The target is a putative gamma-glutamylcyclotransferase from a Betaproteobacteria bacterium.

Target sequence: MIVDQSETGGRINVFTYGSLMLSFVFQRVAGRCPESIEAILDDWRRVRVDNETFPAAVPADGERVRGILWLGLSAHEIARLDQFEGEHYRRVTVRVRDFSGEDYAAEVYQWSRTDGLINEPWDIDWFKTVGIKDFSSKYL

Starting nanobody, numbered sequentially along the chain: EVQLVESGGGVVQPGGSLRLSCVASRILSSIILMAWYRQTPGNQRDWLATIIDPTLKFYADSVKGRFTVSRDNAKNTVYLQMNSLRPEDTALYYCRDEITDYWGQGTLVTVSS

Folding the sequences together gives this model.
Amino acid sequence: MIVDQSETGGRINVFTYGSLMLSFVFQRVAGRCPESIEAILDDWRRVRVDNETFPAAVPADGERVRGILWLGLSAHEIARLDQFEGEHYRRVTVRVRDFSGEDYAAEVYQWSRTDGLINEPWDIDWFKTVGIKDFSSKYL
Amino acid sequence: EVQLVESGGGVVQPGGSLRLSCVASRILSSIILMAWYRQTPGNQRDWLATIIDPTLKFYADSVKGRFTVSRDNAKNTVYLQMNSLRPEDTALYYCRDEITDYWGQGTLVTVSS
């Protein structure tokens, strides 16, 4: 029997900035709750999506996004995340840093449309207190 | 700052039941997103259940059907009812206020014959 060590730990990190920052959301989607740390994605911004409770992120010089870096996902877990995010997001490779300044390669889901965004910051505290119920009912 | 105090842990035989309580220091109705986690030595904390209101509850696959989360806002308490306990449920159990990210100190559950 050949034991493939890569399938349980994975080697792909994912930076999340919206609903997937919450452990229960991440685990429901990916099937596992990997080790995670807080991280910052420089030169990006997080904004509201029209008529939705969840956000989008796009490149933006001089801005930054604070989020959660999930460590060591397998290809199967990434495929589940890709399916959950759907056609309006594109997964791209970025560099993120933790609060000690250590740098990591990670995947992030970038908004892929030319429209659909509201030029207002998306607020995680609002999501946790107001948006979470509707989001969870509709998507989980 | 919110303080959370878990209780109800103890030693129980396989197949038994326990009910954990998590008492909040602030009015629970203002703390709408609460969760239970557990941790075994050498491992990260594993998410078990989340409750947003009495009707909207989510469970990890490993405990679905055996564990039930509930809340009593009048008593500022969130509960985890654990049935059909198994040795692999032995862990330190934590509640968490997901809004403020505060953890309780944990209550130990040991399932052994």
């Amino acid at each position: 029997m050949i034991v493939d060590q890569s399938e349980t730990g994975g080697r792909i990190n994912v930076f999340t900035y919206g609903s997937l920052m919450l452990s229960f959301v991440f685990q429901r989607v990916a099937g596992r709750c990997p080790e995670s740390i807080e991280a910052i994605l420089d030169d990006w911004r997080r904004v509201r999506v029209d008529n939705e409770t969840f956000p989008a992120a796009v490149p933006a010089d001089g801005e930054r996004v604070r989020g959660i870096l999930w460590l060591g996902l397998s290809a199967h877990e990434i495929a589940r995340l890709d399916q959950f995010e759907g056609e309006h997001y594109r997964r791209v490779t970025v560099r993120v840093r933790d609060f000690s300044g250590e740098d990591y390669a990670a995947e992030v889901y970038q908004w892929s449309r030319t429209d659909g965004l509201i030029n207002e910051p998306w607020d995680i505290d609002w999501f946790k207190t107001v948006g979470i119920k509707d989001f969870s009912s509709k998507y989980l | 700052e919110v303080q959370l105090v878990e209780s109800g842990g103890g030693v129980v035989q396989p197949g038994g039941s326990l009910r954990l309580s998590c008492v909040a220091s602030r009015i629970l109705s203002s703390i709408i997103l609460m969760a239970w986690y557990r941790q075994t030595p050498g491992n990260q904390r594993d998410w078990l259940a989340t409750i947003i209101d009495p009707t909207l509850k989510f469970y990890a696959d490993s405990v679905k059907g055996r564990f039930t989360v509930s809340r009593d806002n009048a008593k500022n308490t969130v509960y985890l009812q654990m049935n059909s306990l198994r040795p692999e449920d032995t862990a330190l159990y934590y509640c968490r206020d997901e809004i403020t990210d505060y953890w309780g100190q944990g209550t130990l559950v040991t399932v052994s014959s």

Every structure and outcome we look at here is computed, and none has been measured.

## Variant 1: F58L/R96T

We begin with binder F58, in CDR2, which rests against target F24, R28, S136 and L140, and R96, in CDR3, which has no stable contact. With both substitutions the modelled interaction gets stronger, and we carry them forward.

L58 keeps target F24 and L140, while T96 stays out of contact. The framework gains hydrogen bonds, from binder Y37 to the target's F24 backbone and from binder D46 and W47 to target Q27, though some contacts with target K128 and K133 go. Perhaps the smaller leucine lets the framework settle, but we cannot separate the two substitutions.

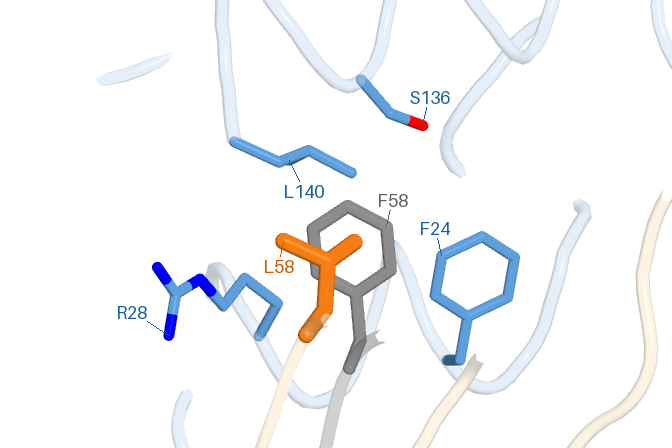
F58L beside target F24, R28, S136 and L140, with the old side chain gray, the new one orange and target residues blue. Here and below, any dashes link polar atoms that lie close in one sampled model; a bond that most other predictions lack is treated as absent in the text.

## Variant 2: P54F/L58F

In CDR2, binder P54 touches target K133, and L58 lies against target F24 and L140. This variant ranks lower than the best design so far.

F54 finds no lasting partner. F58 keeps the leucine's contacts, but the three framework hydrogen bonds we just gained disappear. That fits a preference for leucine at 58, although F54 may contribute.

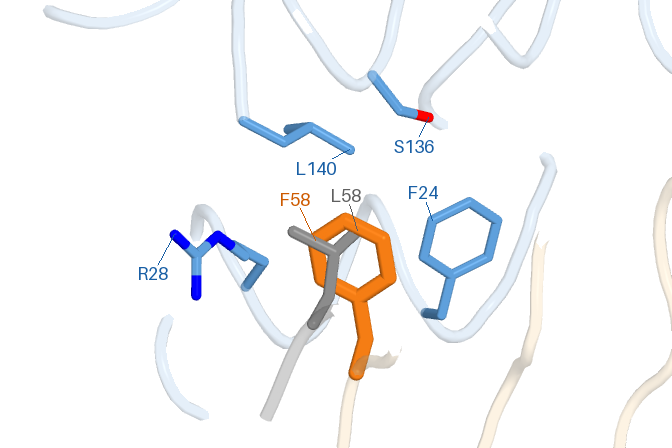
L58F with target F24, R28, S136 and L140.

## Variant 3: L33G/I52T

Binder L33, in CDR1, meets target F24 and I132, while I52, in CDR2, leans on target K133. The predicted effect is strongly negative.

No reliable binding arrangement emerges. Glycine removes a side chain and threonine is smaller and more polar than isoleucine, so lost hydrophobic packing is a plausible cause.

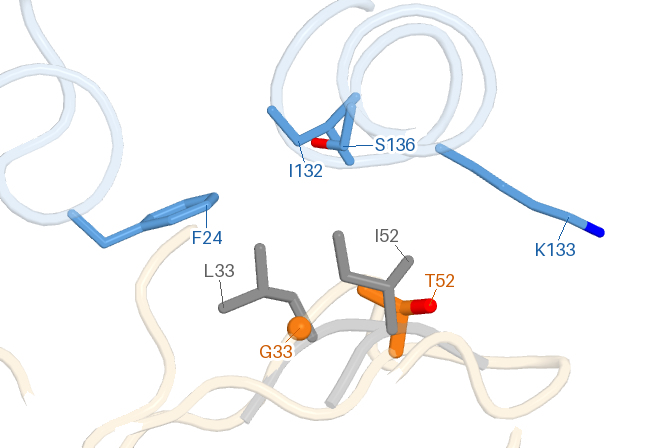
L33G/I52T laid onto the earlier design's pose, with target F24, I132, K133 and S136.

## Variant 4: I52P/E98K

Here we replace binder I52, against target K133, and E98, in CDR3 against target F24. The result is a far poorer predicted binder, with no dependable placement on the target.

Proline could distort CDR2, and the charge reversal puts a lysine in a loop that faces target K128. Either could be responsible.

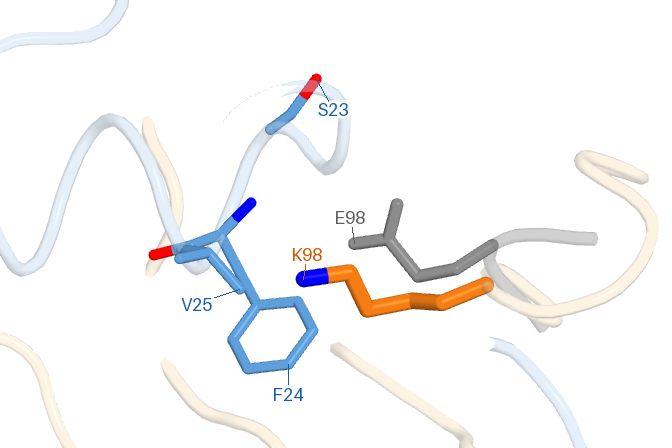
E98K laid onto the earlier design's pose, with target S23, F24 and V25.

## Variant 5: T50S/D53L

In CDR2, binder T50 sits against target F24, and D53 only grazes target K133. The pair is predicted to be highly deleterious, and the pose becomes uncertain.

Serine lacks a methyl group that may support the target's aromatic ring, while leucine removes a negative charge near the lysine.

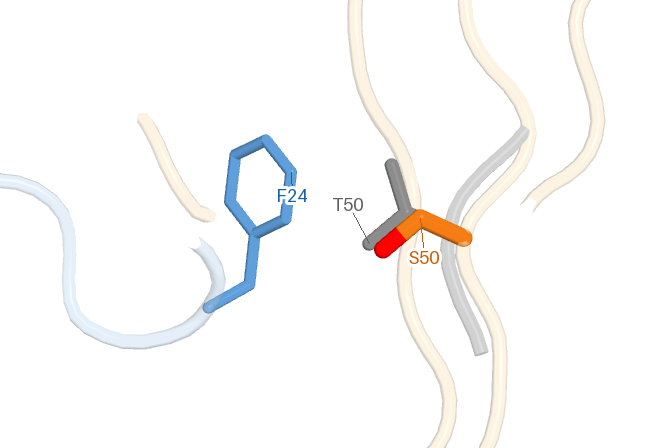
T50S with target F24.

## Variant 6: L56I/E98Q

Binder L56, in CDR2, covers target S136 and S137, and E98 contacts target F24. The modelled interaction gets weaker.

I56 shifts to target K133, and Q98 merely brushes target L22, S23, F24 and K128. Binder D53 gains a salt bridge to target K133, but binder K64 comes close to the similarly charged target R28. Looser packing and that repulsion may outweigh the gain.

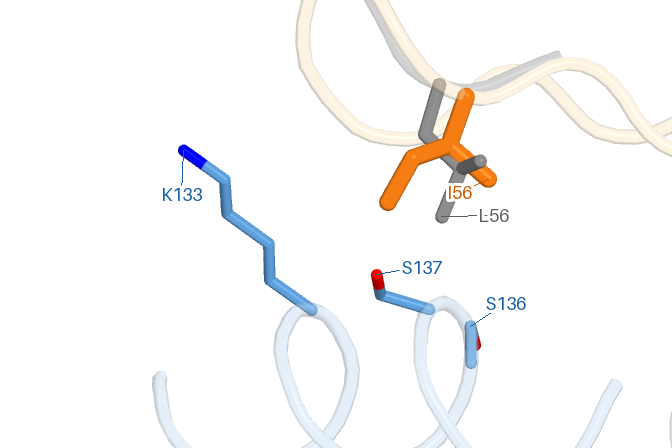
L56I with target K133, S136 and S137.

## Variant 7: L56I/I99N

Binder L56, on target S136 and S137, now changes along with I99, which lies against target K128 in CDR3. The predicted effect is about neutral, and we keep the best design so far.

I56 touches target K133 and S136, N99 has no stable partner, and binder Y59 loses its backbone hydrogen bond to target R28. Unless effects cancel, both substitutions are tolerated, which points to E98Q as the likelier problem in variant 6.

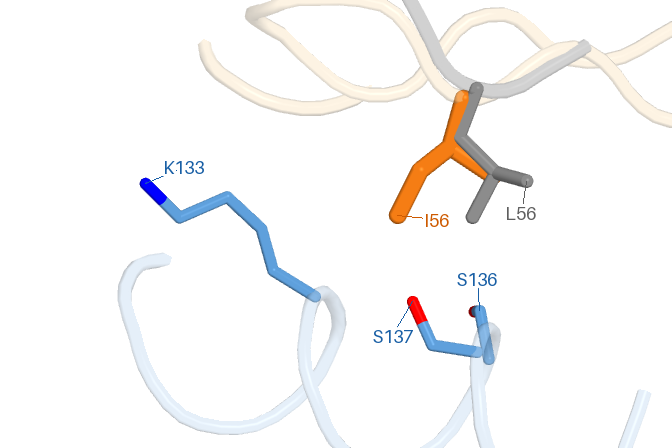
L56I near target K133, S136 and S137.

## Variant 8: T50F/I99S

Binder T50 contacts target F24, and I99 contacts target K128. With these replacements the design ranks far lower and has no trustworthy pose.

Since position 99 has already accepted a polar residue, suspicion falls on F50, whose ring may be too bulky for the space beside target F24.

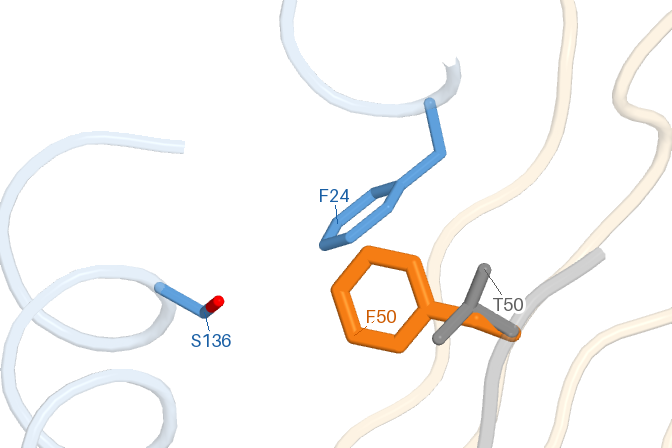
T50F with target F24 and S136.

## Variant 9: L33A/E98D

Two neighbors of target F24 are shortened: binder L33, which also reaches target I132, and E98. We get a poorer predicted binder.

A33 loses its contacts, whereas D98 stays against target F24 and adds a hydrogen bond to its backbone. The missing leucine packing seems the likelier cost, though aspartate may share the blame.

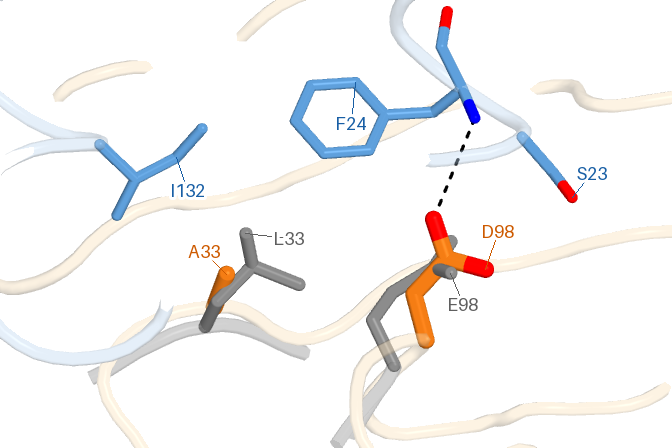
L33A/E98D with target S23, F24 and I132.

## Variant 10: L58R/I99T

Binder L58 rests on target F24 and L140, and I99 on target K128. This combination is predicted to be deleterious.

R58 keeps target L140 and hydrogen-bonds to the target's S136 backbone, but leaves F24. T99 only skims target K128 and T129, and binder L56 loses target S137. A charged side chain probably suits the hydrophobic site at 58 less well than leucine.

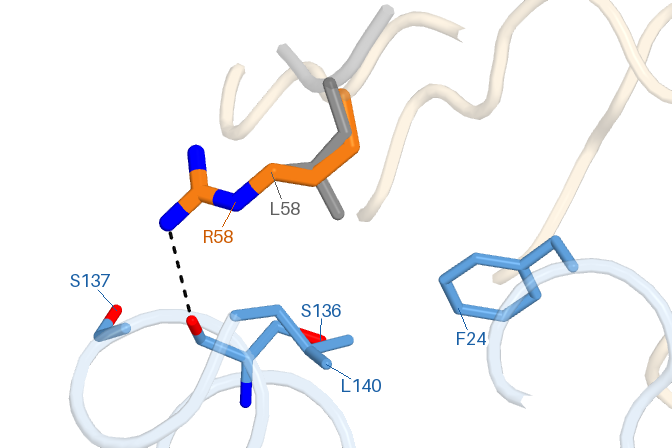
L58R with target F24, S136, S137 and L140.

## Variant 11: T50S/E98G

Binder T50 and E98 both lie against target F24. Here the modelled interaction gets much weaker.

S50 scarcely reaches the ring, and G98 has only a glancing contact with target K128. Binder L33 also loses target I132, and binder K64 again nears target R28. Despite small gains elsewhere, stripping away two contacts with target F24 appears costly.

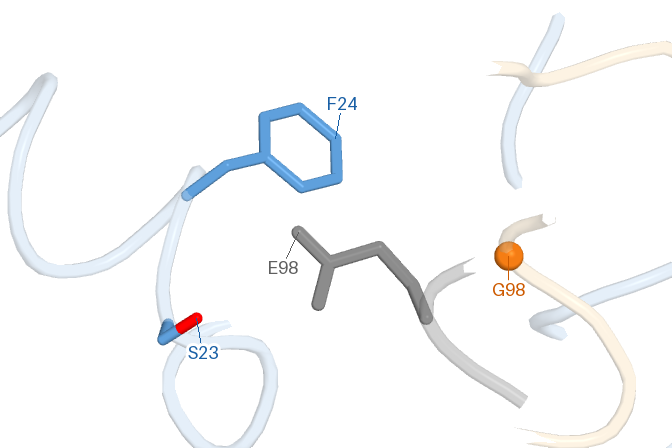
E98G with target S23 and F24.

## Variant 12: I32Q/T50V

Binder I32, in CDR1, touches target T129, while T50 meets target F24. The variant ranks about level with the best design so far, which we retain.

Q32 lightly brushes target T129, I132 and K133. V50 keeps target F24, although binder L58 loses it. Valine has nearly threonine's shape, so position 50 seems to need a small branched side chain more than a hydroxyl.

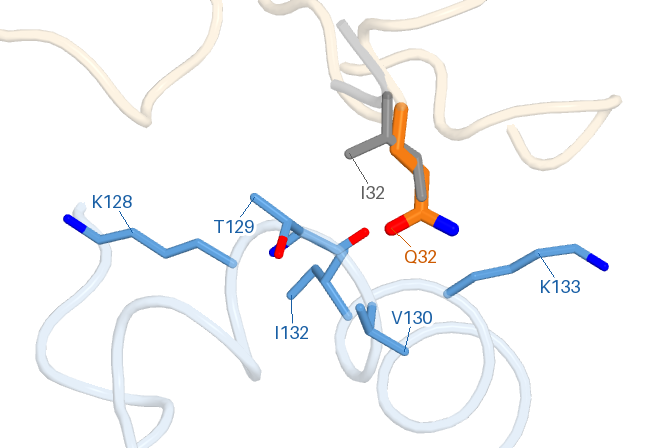
I32Q with target K128, T129, V130, I132 and K133.

## Variant 13: I52S/P54E

Binder I52 and P54 both lean on target K133. Replacing them has a large negative predicted effect, and no convincing complex forms in the model.

Glutamate could in principle pair with the lysine, but the loss of isoleucine's hydrophobic bulk may matter more. A changed loop shape is also possible.

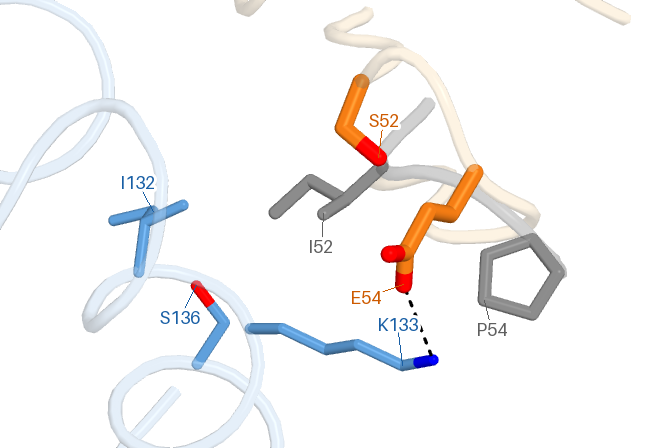
I52S/P54E with target I132, K133 and S136.

## Variant 14: I32Y/P54G

Binder I32 contacts target T129, and P54 contacts target K133. This is a much better predicted binder, and it becomes the best design so far.

Y32 stays on target T129, while G54 has no stable contact. Next door, binder D53 packs against target K133 and forms a salt bridge with it, and binder L33 regains target K128. Glycine may free CDR2 to position the aspartate, and tyrosine may offer a broader packing surface, but neither is tested alone.

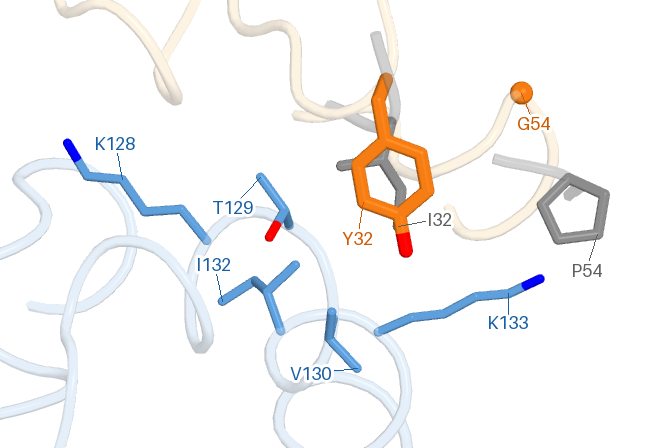
I32Y/P54G with target K128, T129, V130, I132 and K133.

## Variant 15: Y32P/I52N

Binder Y32 rests on target T129, and I52 now spans target I132 and K133. The pair is predicted to be severely deleterious, leaving no reliable pose.

Proline may bend CDR1, and asparagine puts a polar group where isoleucine meets a hydrophobic surface.

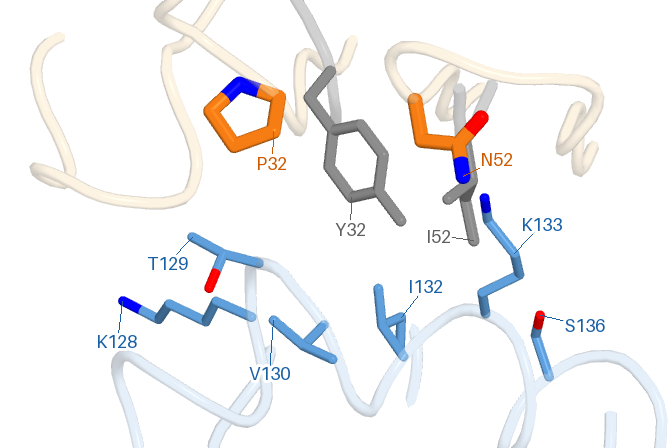
Y32P/I52N with target K128, T129, V130, I132, K133 and S136.

## Variant 16: Y32A/I52L

Again we change binder Y32, on target T129, and I52, on target I132 and K133. The design ranks far lower, and its placement is unresolved.

Leucine is as hydrophobic as isoleucine, so the branching at 52 may matter. Losing the tyrosine ring could also explain the result.

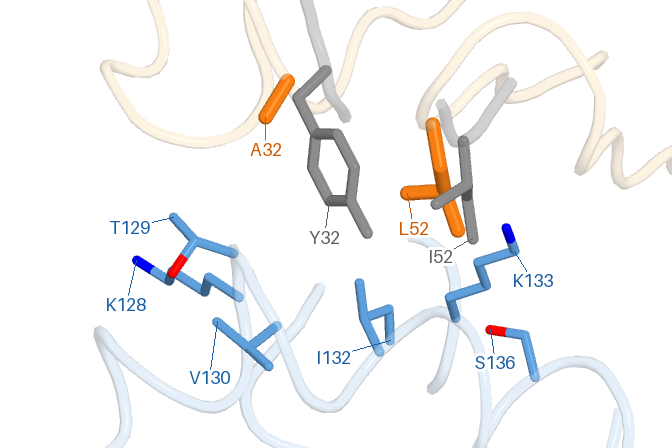
Y32A/I52L with target K128, T129, V130, I132, K133 and S136.

## The resulting design

The overall best is variant 14, carrying I32Y/P54G/F58L/R96T. It ranks far higher than the starting nanobody, and its interface is predicted with confidence.

Final sequence: EVQLVESGGGVVQPGGSLRLSCVASRILSSIYLMAWYRQTPGNQRDWLATIIDGTLKLYADSVKGRFTVSRDNAKNTVYLQMNSLRPEDTALYYCTDEITDYWGQGTLVTVSS

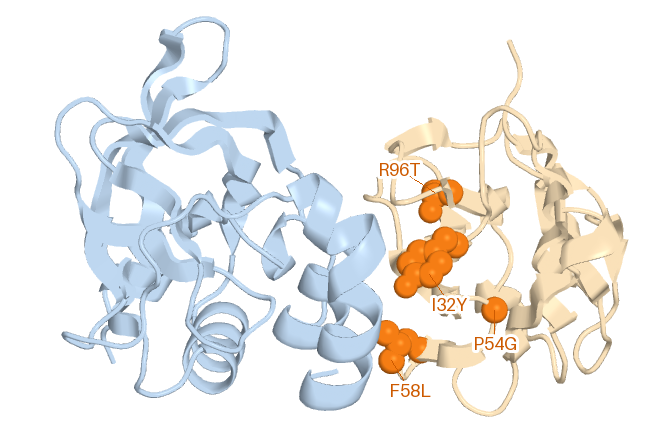
The whole final complex, with the target pale blue, the binder pale orange and side chains that differ from the start as orange spheres.

So what does this target want? Because substitutions come in pairs, our preferences for single positions remain inferences.

The predictions favor close packing around target F24, supplied by binder L33, W47, T50, L58 and E98. That means leucine at 33 and 58, a small branched threonine or valine at 50, and glutamate at 98. Beside this cluster, binder Y37, D46, W47 and Y59 hydrogen-bond to target F24, Q27 and R28.

Along the target helix from K128 to S137, the predictions favor hydrophobic packing combined with acidic partners for the lysines. Binder I52 lies on target I132 and K133, binder D53 pairs with target K133, and binder D101 with target K128. Tyrosine at binder position 32 together with glycine at 54 is the preferred combination, while 56 and 99 seem to allow some variation.

The predictions argue against shrinking binder position 33, putting serine or a bulky ring at 50, placing arginine at 58, or replacing E98. They warn most consistently against changing binder I52, since every variant that does so loses a reliable pose.